Side-chain swaps in an antibody Fv against HxlR

The surface this Fv covers on HxlR, an HTH-type transcriptional activator from Bacillota, consists of beta strands with neighbouring loops and helices. It offers exposed backbone, mixed charges along the strands and an acidic patch on one helix. Every structure and every shift in binding described here is a computed prediction, with no measurement to confirm it.

Target: MTDKEKCELTIETTDGEVCPVRTTQKIFEGKWKLIILYYLSLKSTRFNELQKLIPNISHGVLSLQLKELEKTHMINRKVYNEIPPKVEYSLSETGEKFLPVMNILTDFGKEYIKTHNVKFIKSE

Starting Fv: VH: QVQLQQPGADLVRPGVSVKLSCKASGYNITISAINWVKQRPGQGLEWIGMIDAGDDETRLSQKFKDKATLTVDKSSSTAYMQLSSPTSEDSAVYYCARSLSSADYLNYWGQGTLVTVSA VL: DIVLTQSPASLTVSLGQRATISCRASKSVTNDDLNYLEWYQQKPGQPPKLLIYRGDKLRSGIPARFSGSGSRTDFTLTINPVEADDVATYYCQQSSGFTVTFGGGTKLEIK

Predicted starting complex, target first:
Amino acid sequence: MTDKEKCELTIETTDGEVCPVRTTQKIFEGKWKLIILYYLSLKSTRFNELQKLIPNISHGVLSLQLKELEKTHMINRKVYNEIPPKVEYSLSETGEKFLPVMNILTDFGKEYIKTHNVKFIKSE
Amino acid sequence: QVQLQQPGADLVRPGVSVKLSCKASGYNITISAINWVKQRPGQGLEWIGMIDAGDDETRLSQKFKDKATLTVDKSSSTAYMQLSSPTSEDSAVYYCARSLSSADYLNYWGQGTLVTVSA
Amino acid sequence: DIVLTQSPASLTVSLGQRATISCRASKSVTNDDLNYLEWYQQKPGQPPKLLIYRGDKLRSGIPARFSGSGSRTDFTLTINPVEADDVATYYCQQSSGFTVTFGGGTKLEIK
């Protein structure tokens, strides 16, 4: 079955989505997942550090986004047995396979910003 | 393709420090930690320690705290382990291995460097 | 340090049979419902190869005849069916804290 034929199906199986494009769409659903993956592509990062890197995200929203990314196997969570507990996030092996795509997305974004004269708007 | 490249062998005189190399290719080393593992002939695996290539944080097992020093050169994508004051007990194969977080599972391994400390 | 005890030290099975290898930790290696226990295969003259991570997760590219199970202190690697290519030494590893330890190894042979 071709990719086109898989994406034309109107009924999902109990084993999940068979359309590659809809699968990708579901993995990155929401406002924050790509930027979270971008920062994790630079280094493994603790929750508080990640929140500082994304200043407009609330604690609860970040927690939910990270849980969803873990559920789709894009990131790993490591909880260290210490007091207070240290929690780190990193790309999984599946998430690492996304890195070439992240680079392409970044290059597209740079060209889009340049081409359409997107202005930096600093909030007050 | 993720690869960790190590020299095959190193002959070392007793008491003369040796520096083992592990060159990472096929990925950005800063997303990972480089772990070092010792295996004596016919023996099991011993974790020596790790260095996080993103921030240079190191962790060493207690047994190796005075024996091994871990460094990373990000510009050459190469991790190093220096063995101080080698003895015959240090004759072993030394592997480098990658984790994507601090001390964690090791998904890629080098081929190992056989260190022989001459009598 | 968390001590990992593997049993048996050596195991001989017939081709096509099931092999079961045990790893027991001196302390729980489970944090926040995640099992920090891995399994590696090592053939002579080769580095170890990751088979299973987080107790039961099969690494991409590893045959489904390898499986892991267990939690807290008691873990099992199962090979079913055993094939000739599975002759090797198997190690468990834990990484629940800041340091890593390995089990003593289990040598698998085919009779």

Binder residues carry HC (heavy chain) or LC (light chain), and unlabelled residues belong to the target. Numbering runs sequentially along each chain. The starting Fv is the first working design.

1. HC L100T with LC D32W and R54Y is predicted to compromise binding severely. No reliable pose emerges, so only the old contacts offer clues: HC Leu100 rests against Ser92 and Glu93, LC Asp32 pairs with Arg77, and LC Arg54 is peripheral. Shortening the leucine and losing the salt bridge could both hurt.

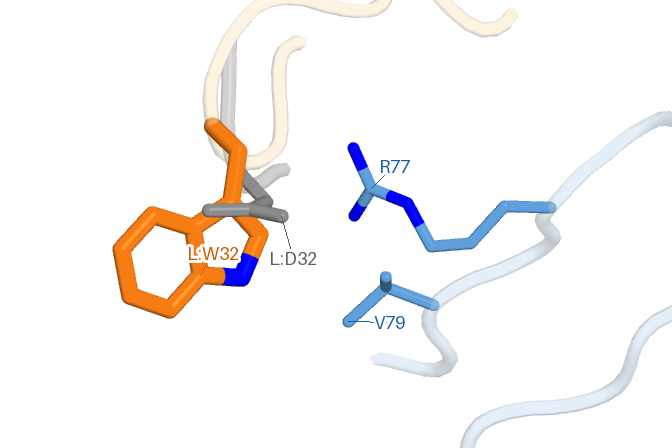
LC D32W laid onto the earlier pose, with the old side chain gray, the new one orange, and target Arg77 and Val79 blue. Dashes in these pictures mark polar contacts in a single prediction; the text counts only contacts that most of the models share.

2. When HC I31L and S101G and LC F98I enter the working design, predicted binding declines sharply. The mutant cannot be placed with confidence. HC Ser101 has little contact to lose, but the other swaps may disturb the fit of HC Ile31 against Ser41 and Glu96, and of LC Phe98 against Tyr80, Glu82 and Lys86.

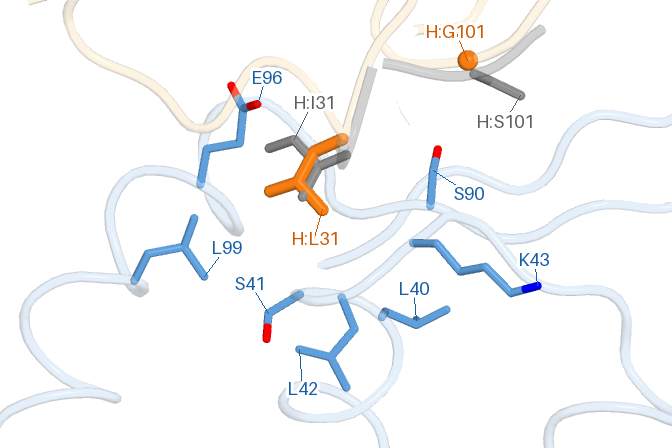
HC I31L and S101G, with target Ser41, Ser90 and Glu96.

3. The HC I31R plus LC S95E mutant is expected to be far less able to bind, and its pose is uncertain. Arginine replaces a compact packing group, while glutamate enlarges a position whose backbone hydrogen-bonds to Lys78. Either long, charged side chain may be hard to accommodate.

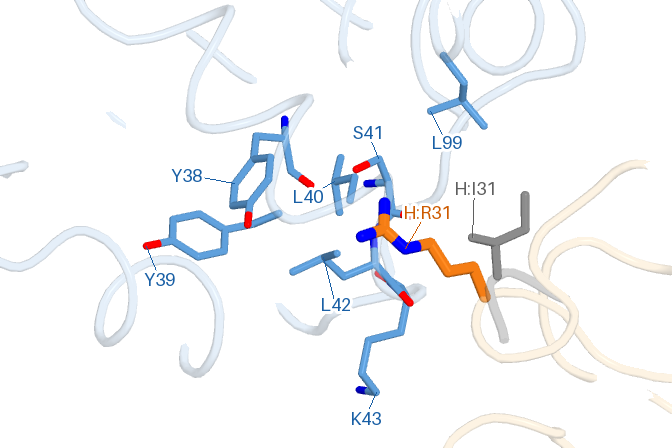
HC I31R laid onto the earlier pose, near target Leu40, Ser41 and Leu42.

4. With HC S101N and S102N and LC G97A, the Fv is predicted to bind about as strongly. HC Asn101 lies against Lys78 and hydrogen-bonds to Ser90, both of which the serine only grazes. HC Asn102 trades packing on Tyr80 for a backbone hydrogen bond, and LC Ala97 stays marginal. The new bonds may merely repay the cost of shedding water. The swaps are dropped.

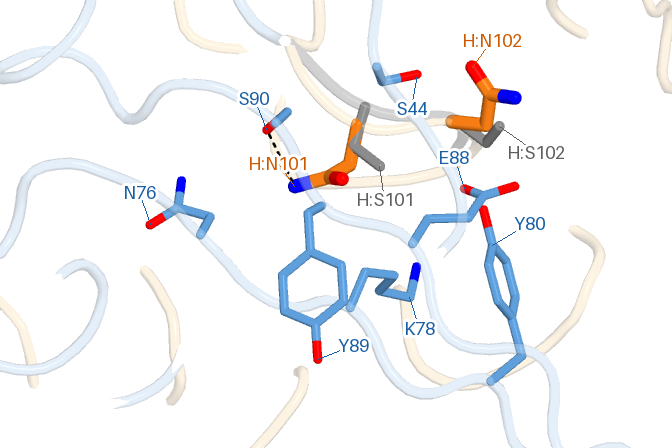
HC S101N and S102N, with target Lys78, Tyr80 and Ser90.

5. HC T30V with LC F98N appears neutral in the prediction. Valine cannot make the threonine's hydrogen bond to the Leu42 backbone, and LC Asn98 replaces aromatic packing with a hydrogen bond to Glu82. Neither original side chain seems essential, though both stay.

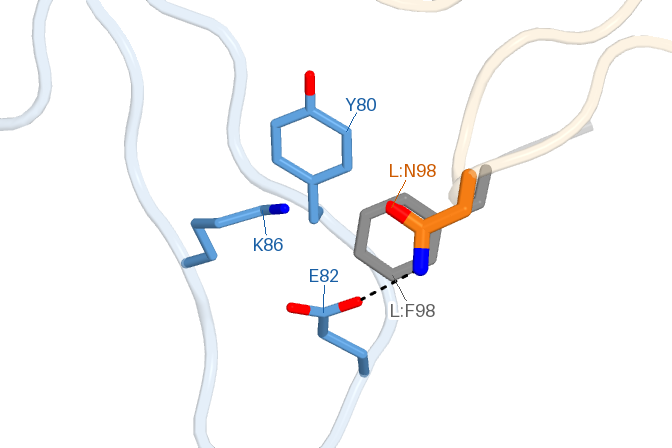
LC F98N, with target Tyr80, Glu82 and Lys86.

6. When HC L100Y and LC L34Q are introduced, predicted binding improves. HC Tyr100 keeps the leucine's contacts with Ser92 and Glu93, adds Leu91 and Glu96, and hydrogen-bonds to Glu96 and, through backbone, Ser44. LC Gln34 exchanges packing on Arg77 for a hydrogen bond to Glu70. Both put a donor beside a target acid, which may explain the gain, and both are carried forward.

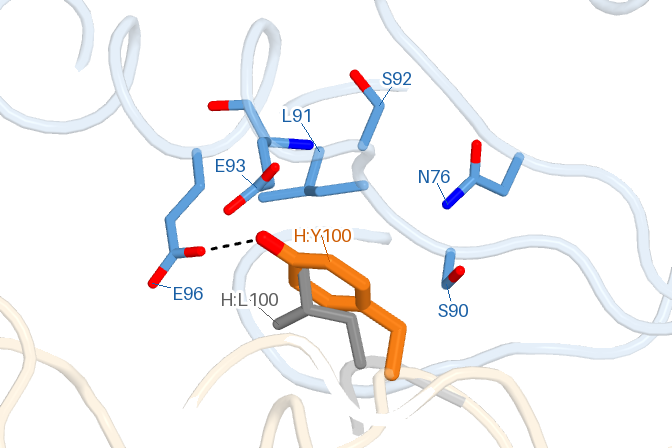
HC L100Y, with target Leu91, Ser92, Glu93 and Glu96.

7. The HC D52Y plus D104P mutant is modelled as much less able to bind. Neither position makes much contact before or after, but backbone hydrogen bonds from HC Tyr100 to Ser44 and HC Ser102 to Tyr80 disappear. The damage looks indirect, perhaps a shift of CDR-H3, and new contacts from HC Arg59 do not rescue it.

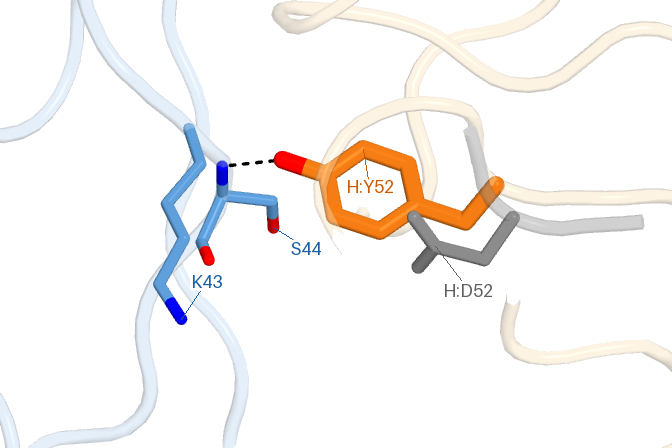
HC D52Y, with target Lys43 and Ser44.

8. Given HC S101R with LC Y36F and S60G, the Fv is expected to bind less strongly. HC Arg101 leaves Lys78 for a salt bridge with Glu88. LC Phe36 still touches Lys78 but lacks the hydroxyl that bonds to the Val79 backbone, and LC Gly60 gives up only a faint contact. Hydrogen bonds to Tyr80 and Glu93 also vanish, so the losses may outweigh the new charge pair.

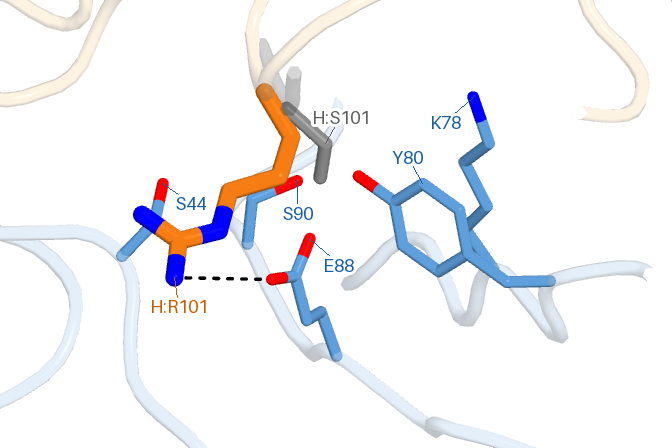
HC S101R, with target Ser44, Lys78 and Glu88.

9. HC I31S with LC G97F is predicted to compromise binding. The small serine gives up the isoleucine's packing on Ser41 and Glu96, a plausible cost. LC Phe97 gains contact with Asn81 and HC Asp55 pairs with Lys43, but CDR-H3 loses contacts with Ser44, Tyr80 and Glu93.

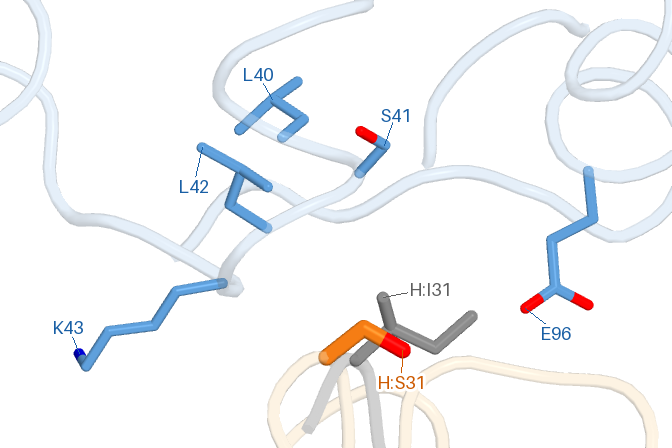
HC I31S, with target Ser41 and Glu96.

10. When HC S101K, S102A and D104P go in, computed binding improves. HC Lys101 turns from Lys78 to form a salt bridge with Glu88. HC Ala102 leaves Tyr80 to nestle among Asn76, Arg77, Tyr89 and Ser90, with a backbone hydrogen bond to Ser90. HC Pro104, like the aspartate, only brushes Lys78. The loop seems to reseat, giving up bonds to Ser44, Lys78 and Asn76. Since the proline and a positive charge at HC 101 also occur in weaker mutants, the combination probably matters. All three join the working design.

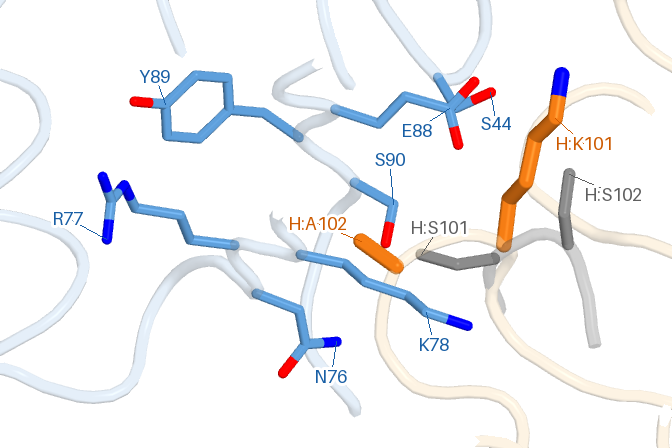
HC S102A and S101K, with the old binder laid onto the new pose, near target Asn76, Glu88 and Ser90.

11. The HC A102G plus LC N31L mutant is expected to be far less able to bind, and it yields no dependable pose. Glycine removes the methyl tucked against the strands and may loosen the loop. Leucine cannot reproduce the asparagine's hydrogen bond to the Val79 backbone. Either could be responsible.

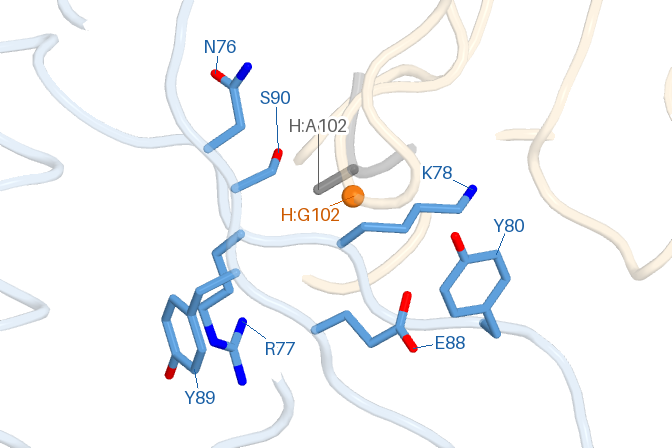
HC A102G, with target Asn76, Arg77, Tyr89 and Ser90.

12. If the Fv takes HC T30L and Y100D, it is predicted to bind much less strongly. HC Leu30 loses the bond to Leu42, a loss that mutant 5 tolerates. Suspicion therefore falls on HC Asp100, which abandons the tyrosine's packing and hydrogen bond and sets a negative charge beside Glu96.

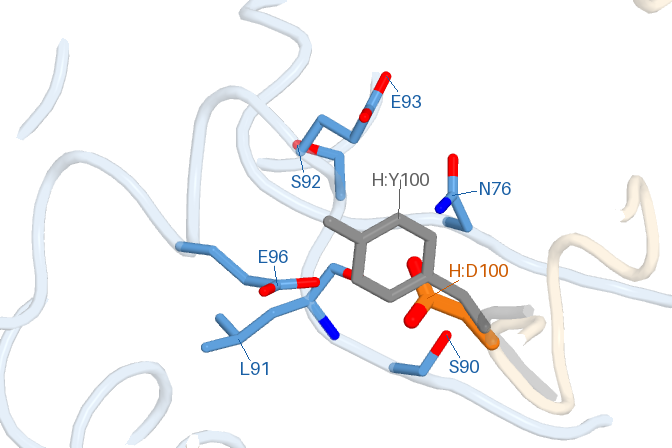
HC Y100D, with target Ser92, Glu93 and Glu96.

13. HC E57Y with LC R59K is computed to weaken binding greatly. The tyrosine removes a like-charge approach to Glu88, and the lysine makes a salt bridge with Glu93, which the arginine by now scarcely reaches. Both look helpful, so these contacts do not explain the result. Elsewhere, HC Arg59 loses a salt bridge with Glu88 and HC Ala102 its packing on Ser90.

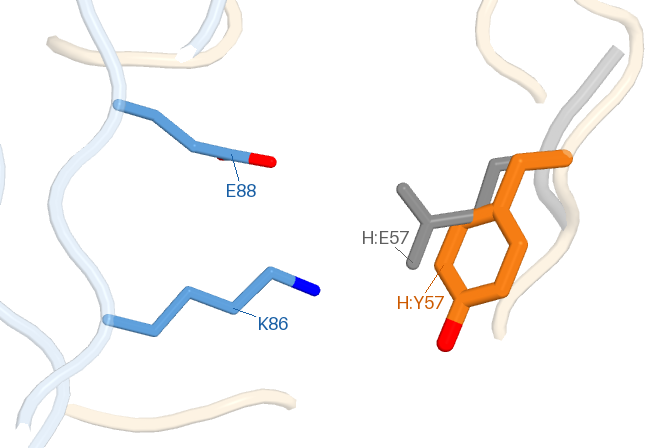
HC E57Y, with target Lys86 and Glu88.

14. When HC D52E and R98G are introduced, predicted binding falls steeply, leaving no trustworthy pose. Glycine deletes the arginine's salt bridge with Glu96, and the longer glutamate may spoil the aspartate's hydrogen bond to Ser44.

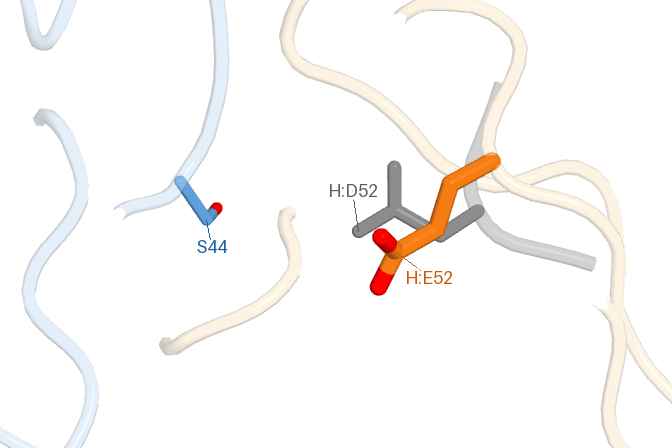
HC D52E, with target Ser44.

15. The HC Y27H plus R98N mutant is modelled as less able to bind. HC His27 touches and hydrogen-bonds to Glu96, which the tyrosine only skims, but HC Asn98 loses the salt bridge to that residue. The new bond seems an inadequate substitute for the charge pair.

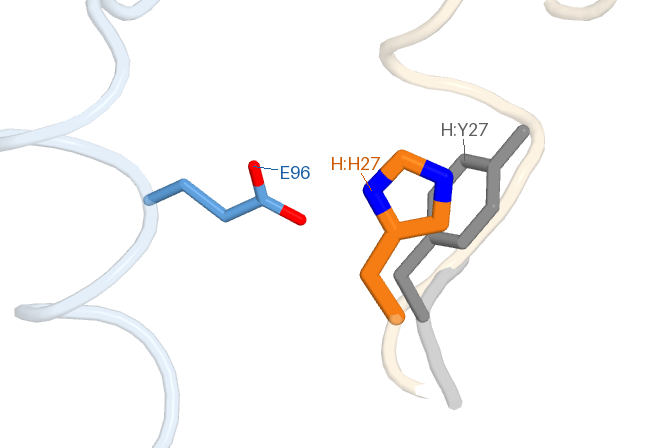
HC Y27H, with target Glu96.

16. With LC S95G and F98D, the Fv is expected to bind more strongly. LC Gly95 retains the backbone hydrogen bond to Lys78. LC Asp98 trades packing on Tyr80 and Glu82 for a salt bridge with Lys86, which may outweigh repulsion from nearby Glu82. The glycine could also help the loop settle. Both swaps are kept.

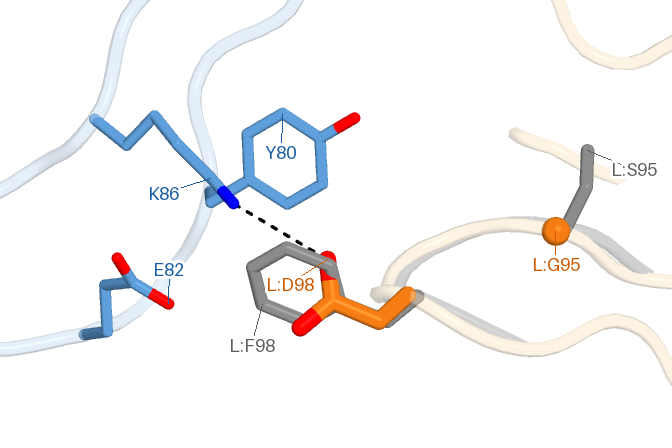
LC F98D and S95G, with target Tyr80, Glu82 and Lys86.

The best design overall is mutant 16, carrying HC L100Y, S101K, S102A and D104P with LC L34Q, S95G and F98D. It is predicted to bind far better than the start, with moderate confidence in the modelled interface.

Final Fv: VH: QVQLQQPGADLVRPGVSVKLSCKASGYNITISAINWVKQRPGQGLEWIGMIDAGDDETRLSQKFKDKATLTVDKSSSTAYMQLSSPTSEDSAVYYCARSYKAAPYLNYWGQGTLVTVSA VL: DIVLTQSPASLTVSLGQRATISCRASKSVTNDDQNYLEWYQQKPGQPPKLLIYRGDKLRSGIPARFSGSGSRTDFTLTINPVEADDVATYYCQQGSGDTVTFGGGTKLEIK

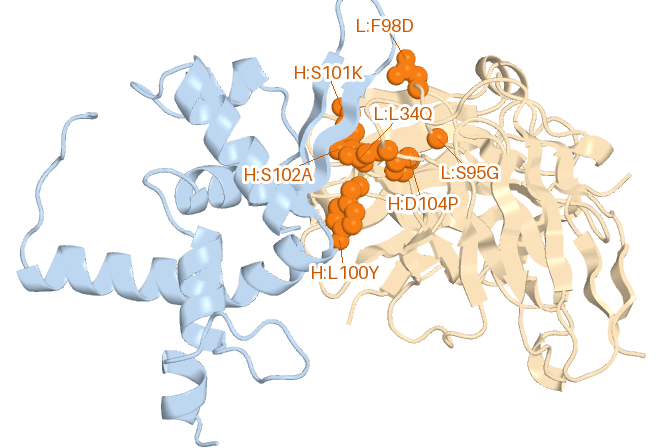
The final complex, with the target pale blue, the binder pale orange and side chains that differ from the start as orange spheres.

Because the swaps come in groups, the preferences at single positions are inferences. At the acidic helix, the predictions favor an aromatic hydrogen-bond donor at HC 100, arginine at HC 98 and isoleucine packing at HC 31. Against the strands they favor HC Lys101 facing Glu88 and a small HC Ala102, together with HC Pro104.

On the light chain, they favor polar partners: LC Asn31 for the Val79 backbone, LC Asp32 for Arg77, LC Gln34 for Glu70 and LC Asp98 for Lys86, with LC 95 kept small. They argue against placing an acid beside Glu96, removing its arginine partner, or adding bulk at HC 52 and HC 57. A new contact is worth judging by what it displaces, since several mutants gain a salt bridge and still lose predicted binding.